# Side-chain changes in a minibinder against a Pseudonocardia lumazine-binding protein

The surface covered by the binder combined helices, bearing both nonpolar and charged side chains, with neighbouring strands and loops. It belonged to a lumazine-binding protein from Pseudonocardia, of which the sequence used here may represent a single domain.

Target sequence: MLPRLVRLAAPVLALGLLAGCSGGGGGDAPPAPDASAQARDAVTATFTAYSQALLRRDFTTACLSLTDDAKKALVADLNQRNIPAQTCEQSYAALYATDAATALDEQGRTITVTDVKVDGASASLTYSGSVKGKQLTQTLRAVQVAGGWQIAPGA

Starting minibinder, 82 residues: SIFFFFFLFFLILEDYLDENGYLDSEKAEVIELKDGTVEIIDGANKISKKDIEDNDVTFDANKGEFTFDKDGEKYLVRLKRR

All structures described here, like every gain or loss in binding, were computational estimates rather than measurements. Each mutant was made from the best design so far, termed the template, beginning with the starting sequence. Changed positions always refer to the binder.

## V to G at position 57 and F to Q at position 59

Binder V57 and F59 lay in the third strand, pairing with the backbone of target Q135, T137 and T139 while their side chains rested on target L136 and Q138. Glycine and glutamine in their place gave a far worse predicted binder. No reliable pose emerged. Flexible glycine may have destabilised the strand, although the changes were not separated.

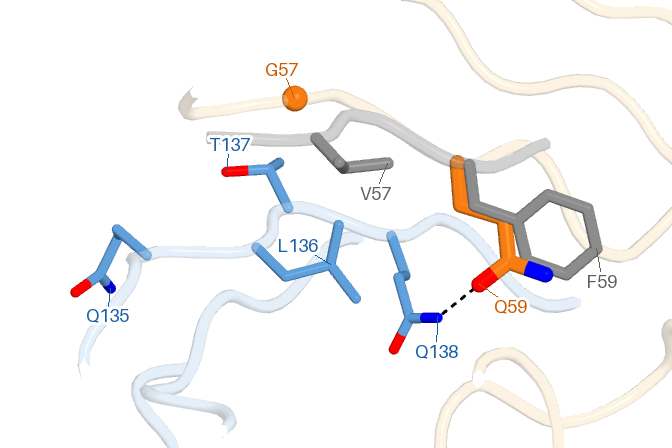
V to G at position 57 and F to Q at position 59, with old side chains gray, new ones orange, and target Q135, L136, T137 and Q138 blue. Dashes in these pictures mark polar contacts in a single prediction; the description keeps to bonds found in a majority of the models.

## S to R at position 1, I to L at position 2 and F to K at position 6

In the binder's opening loop, S1 and I2 made little contact, whereas F6 sat among target F47, Y50, S51, L54, I111 and Y127. The changes left the modelled hold looser than the template's. K6 kept the aromatic neighbours and hydrogen-bonded to target S51, but lost L54 and I111. Placing a charge in this largely nonpolar pocket was the likely cost.

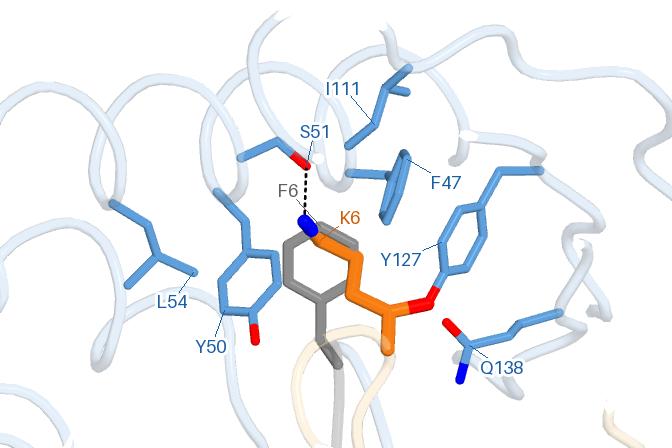
F to K at position 6, among target F47, Y50, S51, L54, I111 and Y127.

## D to E at position 56, V to N at position 57 and R to M at position 82

Binder D56 hydrogen-bonded to the backbone of target Q135, V57 lay against target L136, and R82 grazed target Q80. Predicted recognition of the target was far poorer in this mutant, which could not be placed with confidence. Asparagine favours strands less than valine does, so disturbed pairing was one plausible cause.

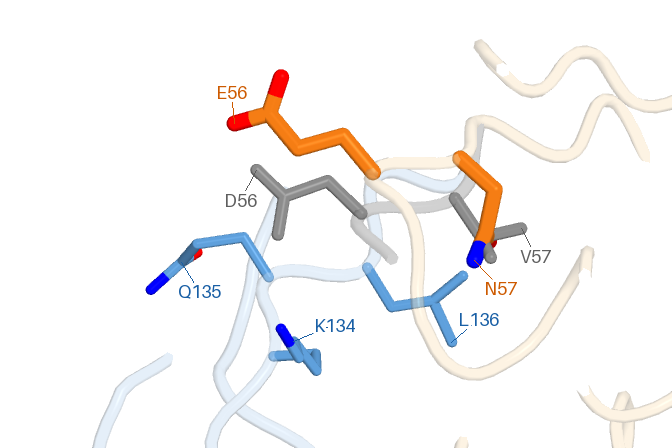
V to N at position 57 and D to E at position 56, beside target K134, Q135 and L136.

## F to G at position 7 and I to F at position 12

In the binder's first helix, F7 contacted target L54, L104, Q107, G108 and I111, while I12 scarcely reached target R81. Computed affinity rose, and this mutant became the template. G7 formed a backbone hydrogen bond to target Q107, and F12 settled against target D77 and R81. The added ring may have outweighed the lost one, or glycine may have relieved crowding beside binder F6.

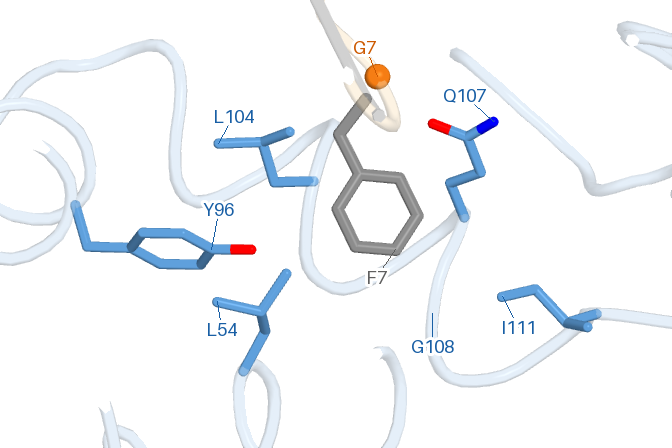
F to G at position 7, with target L54, L104, Q107 and I111.

## L to A at position 8, L to Y at position 11 and F to H at position 59

Binder L8 touched target L95, L11 engaged target R81, and F59 paired with target T137 and lay on Q138. The predicted interaction benefited, and all three changes were carried forward. A8 met target L104, while Y11 retained target R81 and extended to L95, T98 and A100. H59 hydrogen-bonded to target Q138 and recovered the backbone pairing with T139 lost in the preceding step. Tyrosine's reach and histidine's polar ring both plausibly helped, but neither was tested alone.

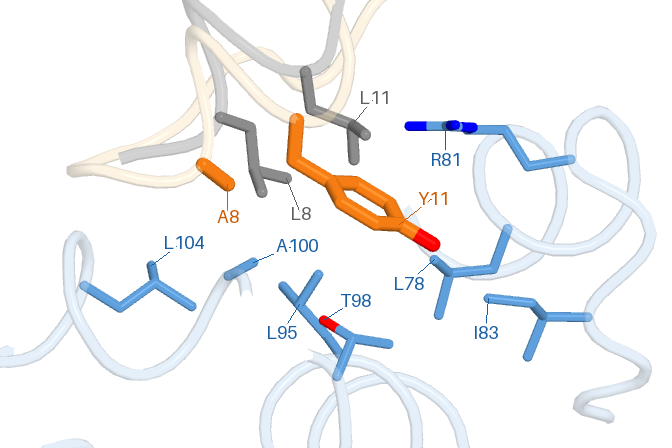
L to Y at position 11 and L to A at position 8, near target R81, L95, T98, A100 and L104.

## F to L at position 3, E to D at position 53 and D to Q at position 60

Binder F3 nestled against target L66, A70, L74 and P153, E53 formed a salt bridge with target K132, and D60 brushed target T139. The binder bearing these changes was predicted to underperform the template greatly, and had no dependable pose. Smaller side chains at positions 3 and 53 may have fallen short of their partners.

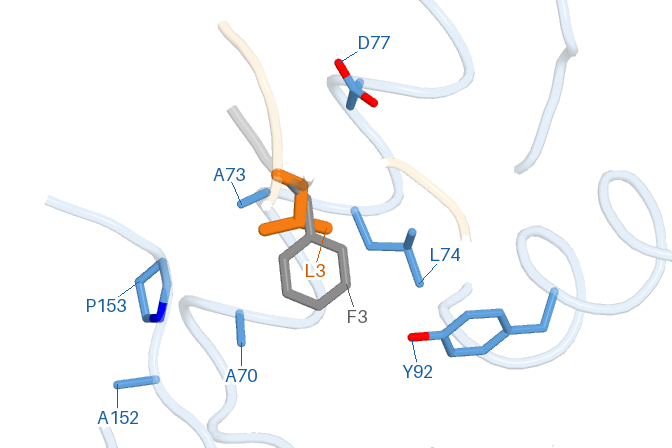
F to L at position 3, near target A70, L74, D77 and P153.

## F to K at position 5 and N to K at position 62

Binder F5 rested on target Y50 and L140, while loop residue N62 only skimmed the surface. The two lysines made a worse predicted binder. K5 touched target L74 and formed a salt bridge with D77, but binder F3, F4 and F6 lost backbone hydrogen bonds. The new charge pair apparently could not compensate for a disturbed loop.

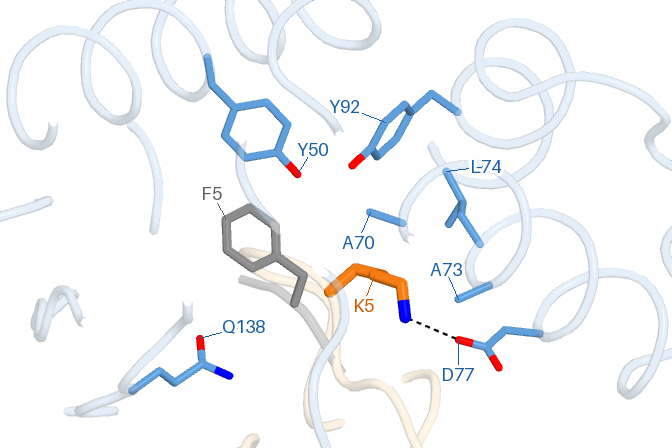
F to K at position 5, with target Y50, L74 and D77.

## F to Q at position 12, D to E at position 15 and D to S at position 56

Binder F12 covered target D77, L78 and R81, D15 formed a salt bridge with that arginine, and D56 held target Q135. The changes left the expected grip far looser than the template's. No trustworthy pose was obtained, so lost aromatic packing and weakened polar contacts remained only possible explanations.

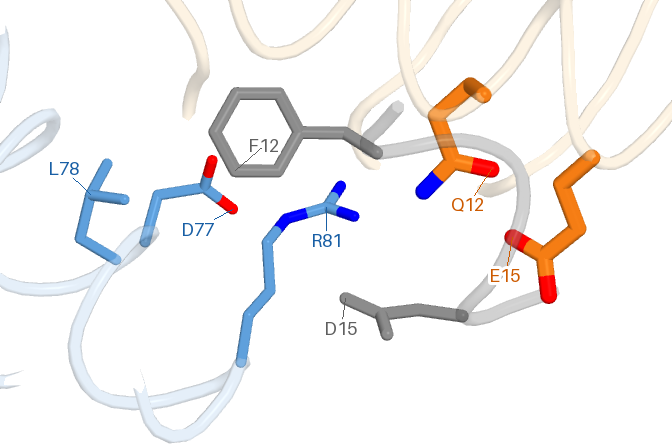
F to Q at position 12 and D to E at position 15, beside target D77, L78 and R81.

## G to N at position 7 and E to P at position 14

The backbone of binder G7 hydrogen-bonded to target Q107, and E14 lay at the fringe of target R81. Modelled recognition was poorer in this mutant. N7 leaned on target L104 instead, P14 made no lasting contact, and binder F3 and F4 lost backbone hydrogen bonds. Proline, lacking an amide hydrogen, may have distorted the helix, and asparagine may have fitted poorly.

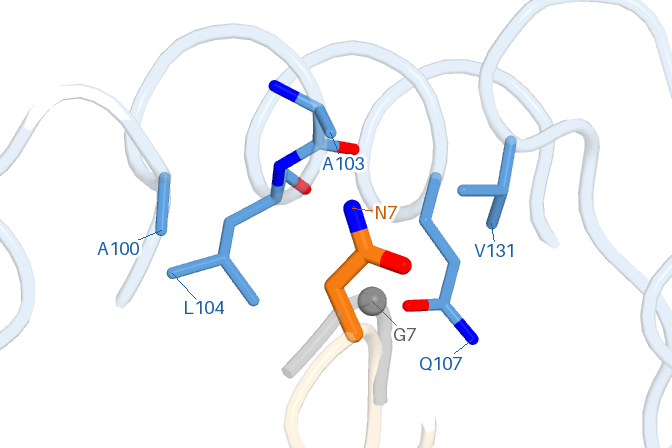
G to N at position 7, near target A103, L104 and Q107.

## D to V at position 56 and K to R at position 63

Binder D56 bonded to the backbone of target Q135, whereas K63 hardly met target A155. Predicted affinity fell steeply relative to the template. V56 exchanged the hydrogen bond for packing against target L136, which binder F9 no longer contacted, and binder F6 lost target Y127. Since R63 stayed peripheral, the missing aspartate bond was the likelier cause.

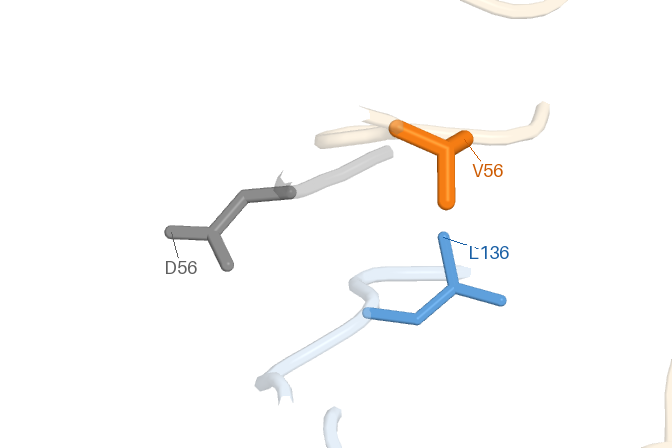
D to V at position 56 beside target L136, with the old binder laid onto the new pose.

## G to I at position 7 and H to F at position 59

Binder G7 engaged target Q107, while H59 paired with target T137 and T139 and hydrogen-bonded to Q138. The computed interaction suffered greatly. The pose shifted, I7 made only glancing contacts, and F59 lacked the bonds to target Q138 and T139. Branched isoleucine may have displaced the helix, compounding the loss of histidine's polar contact.

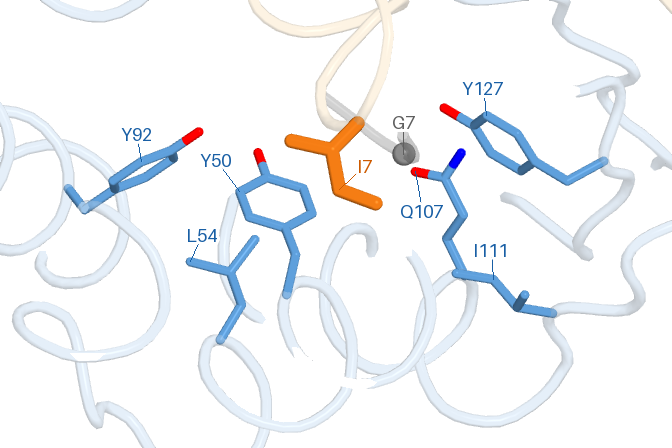
G to I at position 7 near target Y50, L54, Q107 and Y127, with the old binder laid onto the new pose.

## E to Q at position 14 and N to I at position 55

Binder E14 and N55 made only marginal contact with target R81 and K134, respectively. In the prediction, the binder bearing both changes fell far short of the template and had no well-defined pose. Such faint contacts did not explain so large a loss.

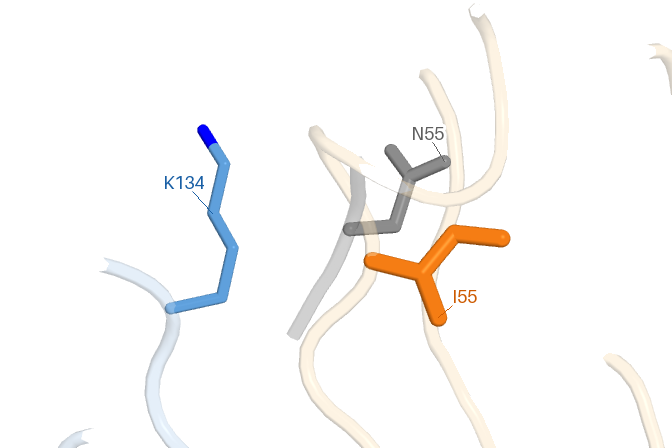
N to I at position 55, beside target K134.

## F to I at position 3, E to T at position 14 and N to Q at position 62

Binder F3 occupied the patch around target L66 and L74, while E14 and N62 were peripheral. The result was a far worse predicted binder, whose placement was uncertain. As in the mutant with leucine at position 3, an aliphatic chain may have substituted poorly for the ring, though other changes accompanied both.

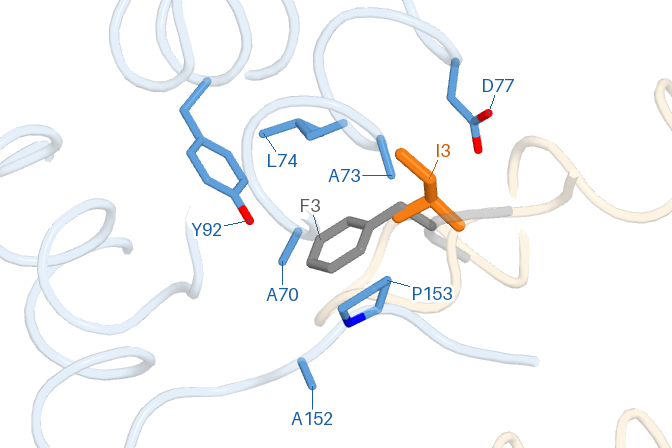
F to I at position 3, near target A70, L74, D77 and P153.

## Y to L at position 11, D to K at position 15 and D to E at position 56

Binder Y11 spanned target R81, L95, T98 and A100, D15 paired with the charge of R81, and D56 bonded to target Q135. These changes left the modelled hold much looser than the template's. L11 retained only target R81, K15 turned to target D77 and Q80, and E56 lost the hydrogen bond. New salt bridges, including one from binder E14 to target R81, apparently did not offset these losses.

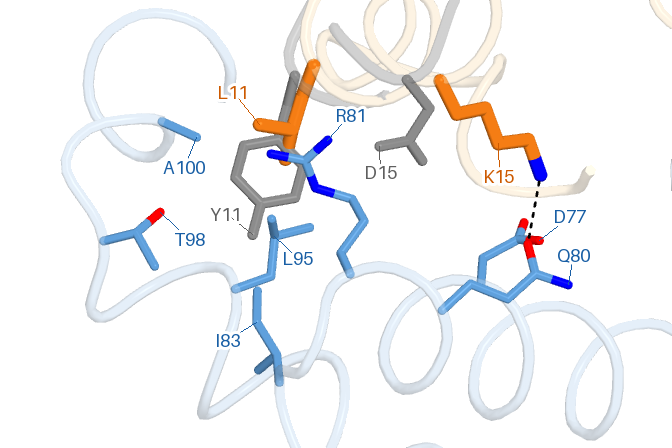
Y to L at position 11 and D to K at position 15, with target D77, Q80, R81, L95, T98 and A100.

## F to L at position 6 and F to Y at position 10

Binder F6 sat among target F47, S51, L54, L104, I111 and Y127, and F10 touched target V131. Predicted recognition was better, and this mutant became the template. L6 contacted target F47, Y50, L104 and Y127 with its backbone bonds intact, while Y10 added target L136. Binder I2 gained backbone pairing with target G154, and F3 reached target A73 and Y92. A smaller nonpolar residue perhaps let the loop settle, although tyrosine may equally have contributed.

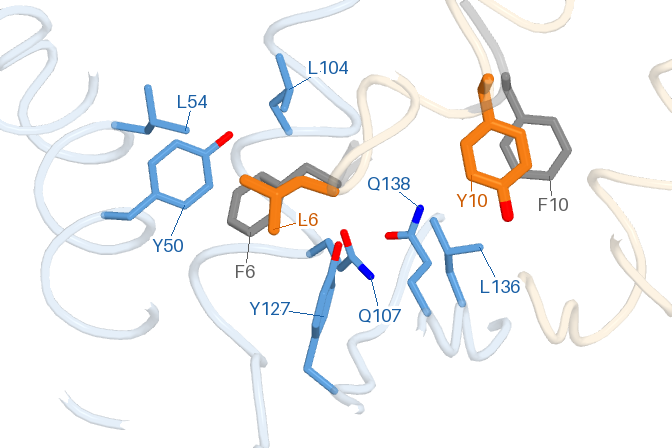
F to L at position 6 and F to Y at position 10, with target Y50, L104, Y127 and L136.

## F to L at positions 5 and 12

Binder F5 now lay against target L140, I151 and P153, and F12 against target L74, D77, L78 and R81. Computed affinity fell, so the template was retained. L5 moved to target Y92, and L12 only grazed target D77 and R81. Leucine probably lacked the breadth to cover one or both surfaces.

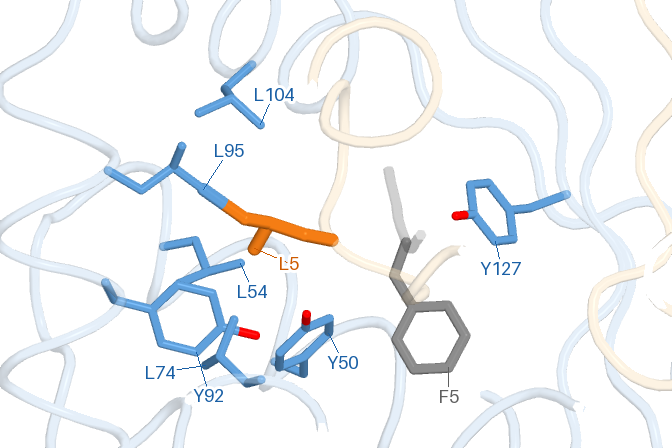
F to L at position 5, near target Y50, L74 and Y92.

## The resulting design and the preferences of the target

The best design was the mutant that introduced L6 and Y10, and it also carried G7, A8, Y11, F12 and H59. It was predicted to bind far better than the starting design, with a confidently modelled interface.

Final sequence: SIFFFLGAFYYFLEDYLDENGYLDSEKAEVIELKDGTVEIIDGANKISKKDIEDNDVTHDANKGEFTFDKDGEKYLVRLKRR

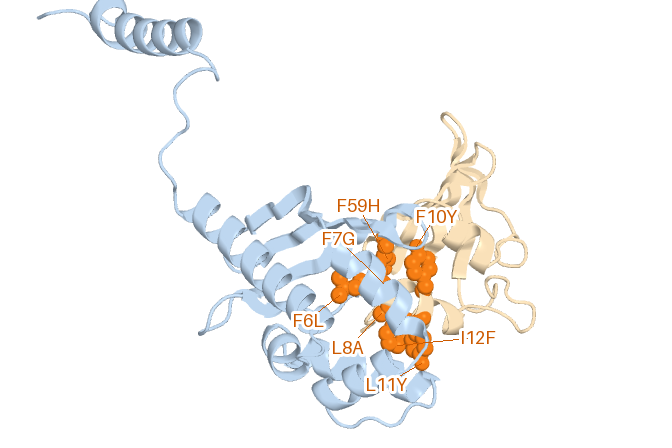
The whole final complex, with the target pale blue, the binder pale orange, and side chains differing from the start as orange spheres.

Because every mutant combined changes, preferences at single positions remained inferences. In the binder's opening loop, the predictions favoured nonpolar side chains: phenylalanine at position 3 against target L66 and L74, phenylalanine at 5 against target L140 and I151, and leucine at 6 in the aromatic pocket. In the first helix they favoured small residues at 7 and 8, followed by tyrosines at 10 and 11 and phenylalanine at 12, with aspartate at 15 facing target R81. Along the target strand from Q135 to T139, they favoured hydrogen-bonding aspartate at binder position 56, strand-forming valine at 57 and histidine at 59.

The predictions argued against lysine at 5 or 6, larger residues at 7, proline within the helix, loss of the rings at 3, 5, 11 or 12, and replacement of binder D56 or V57.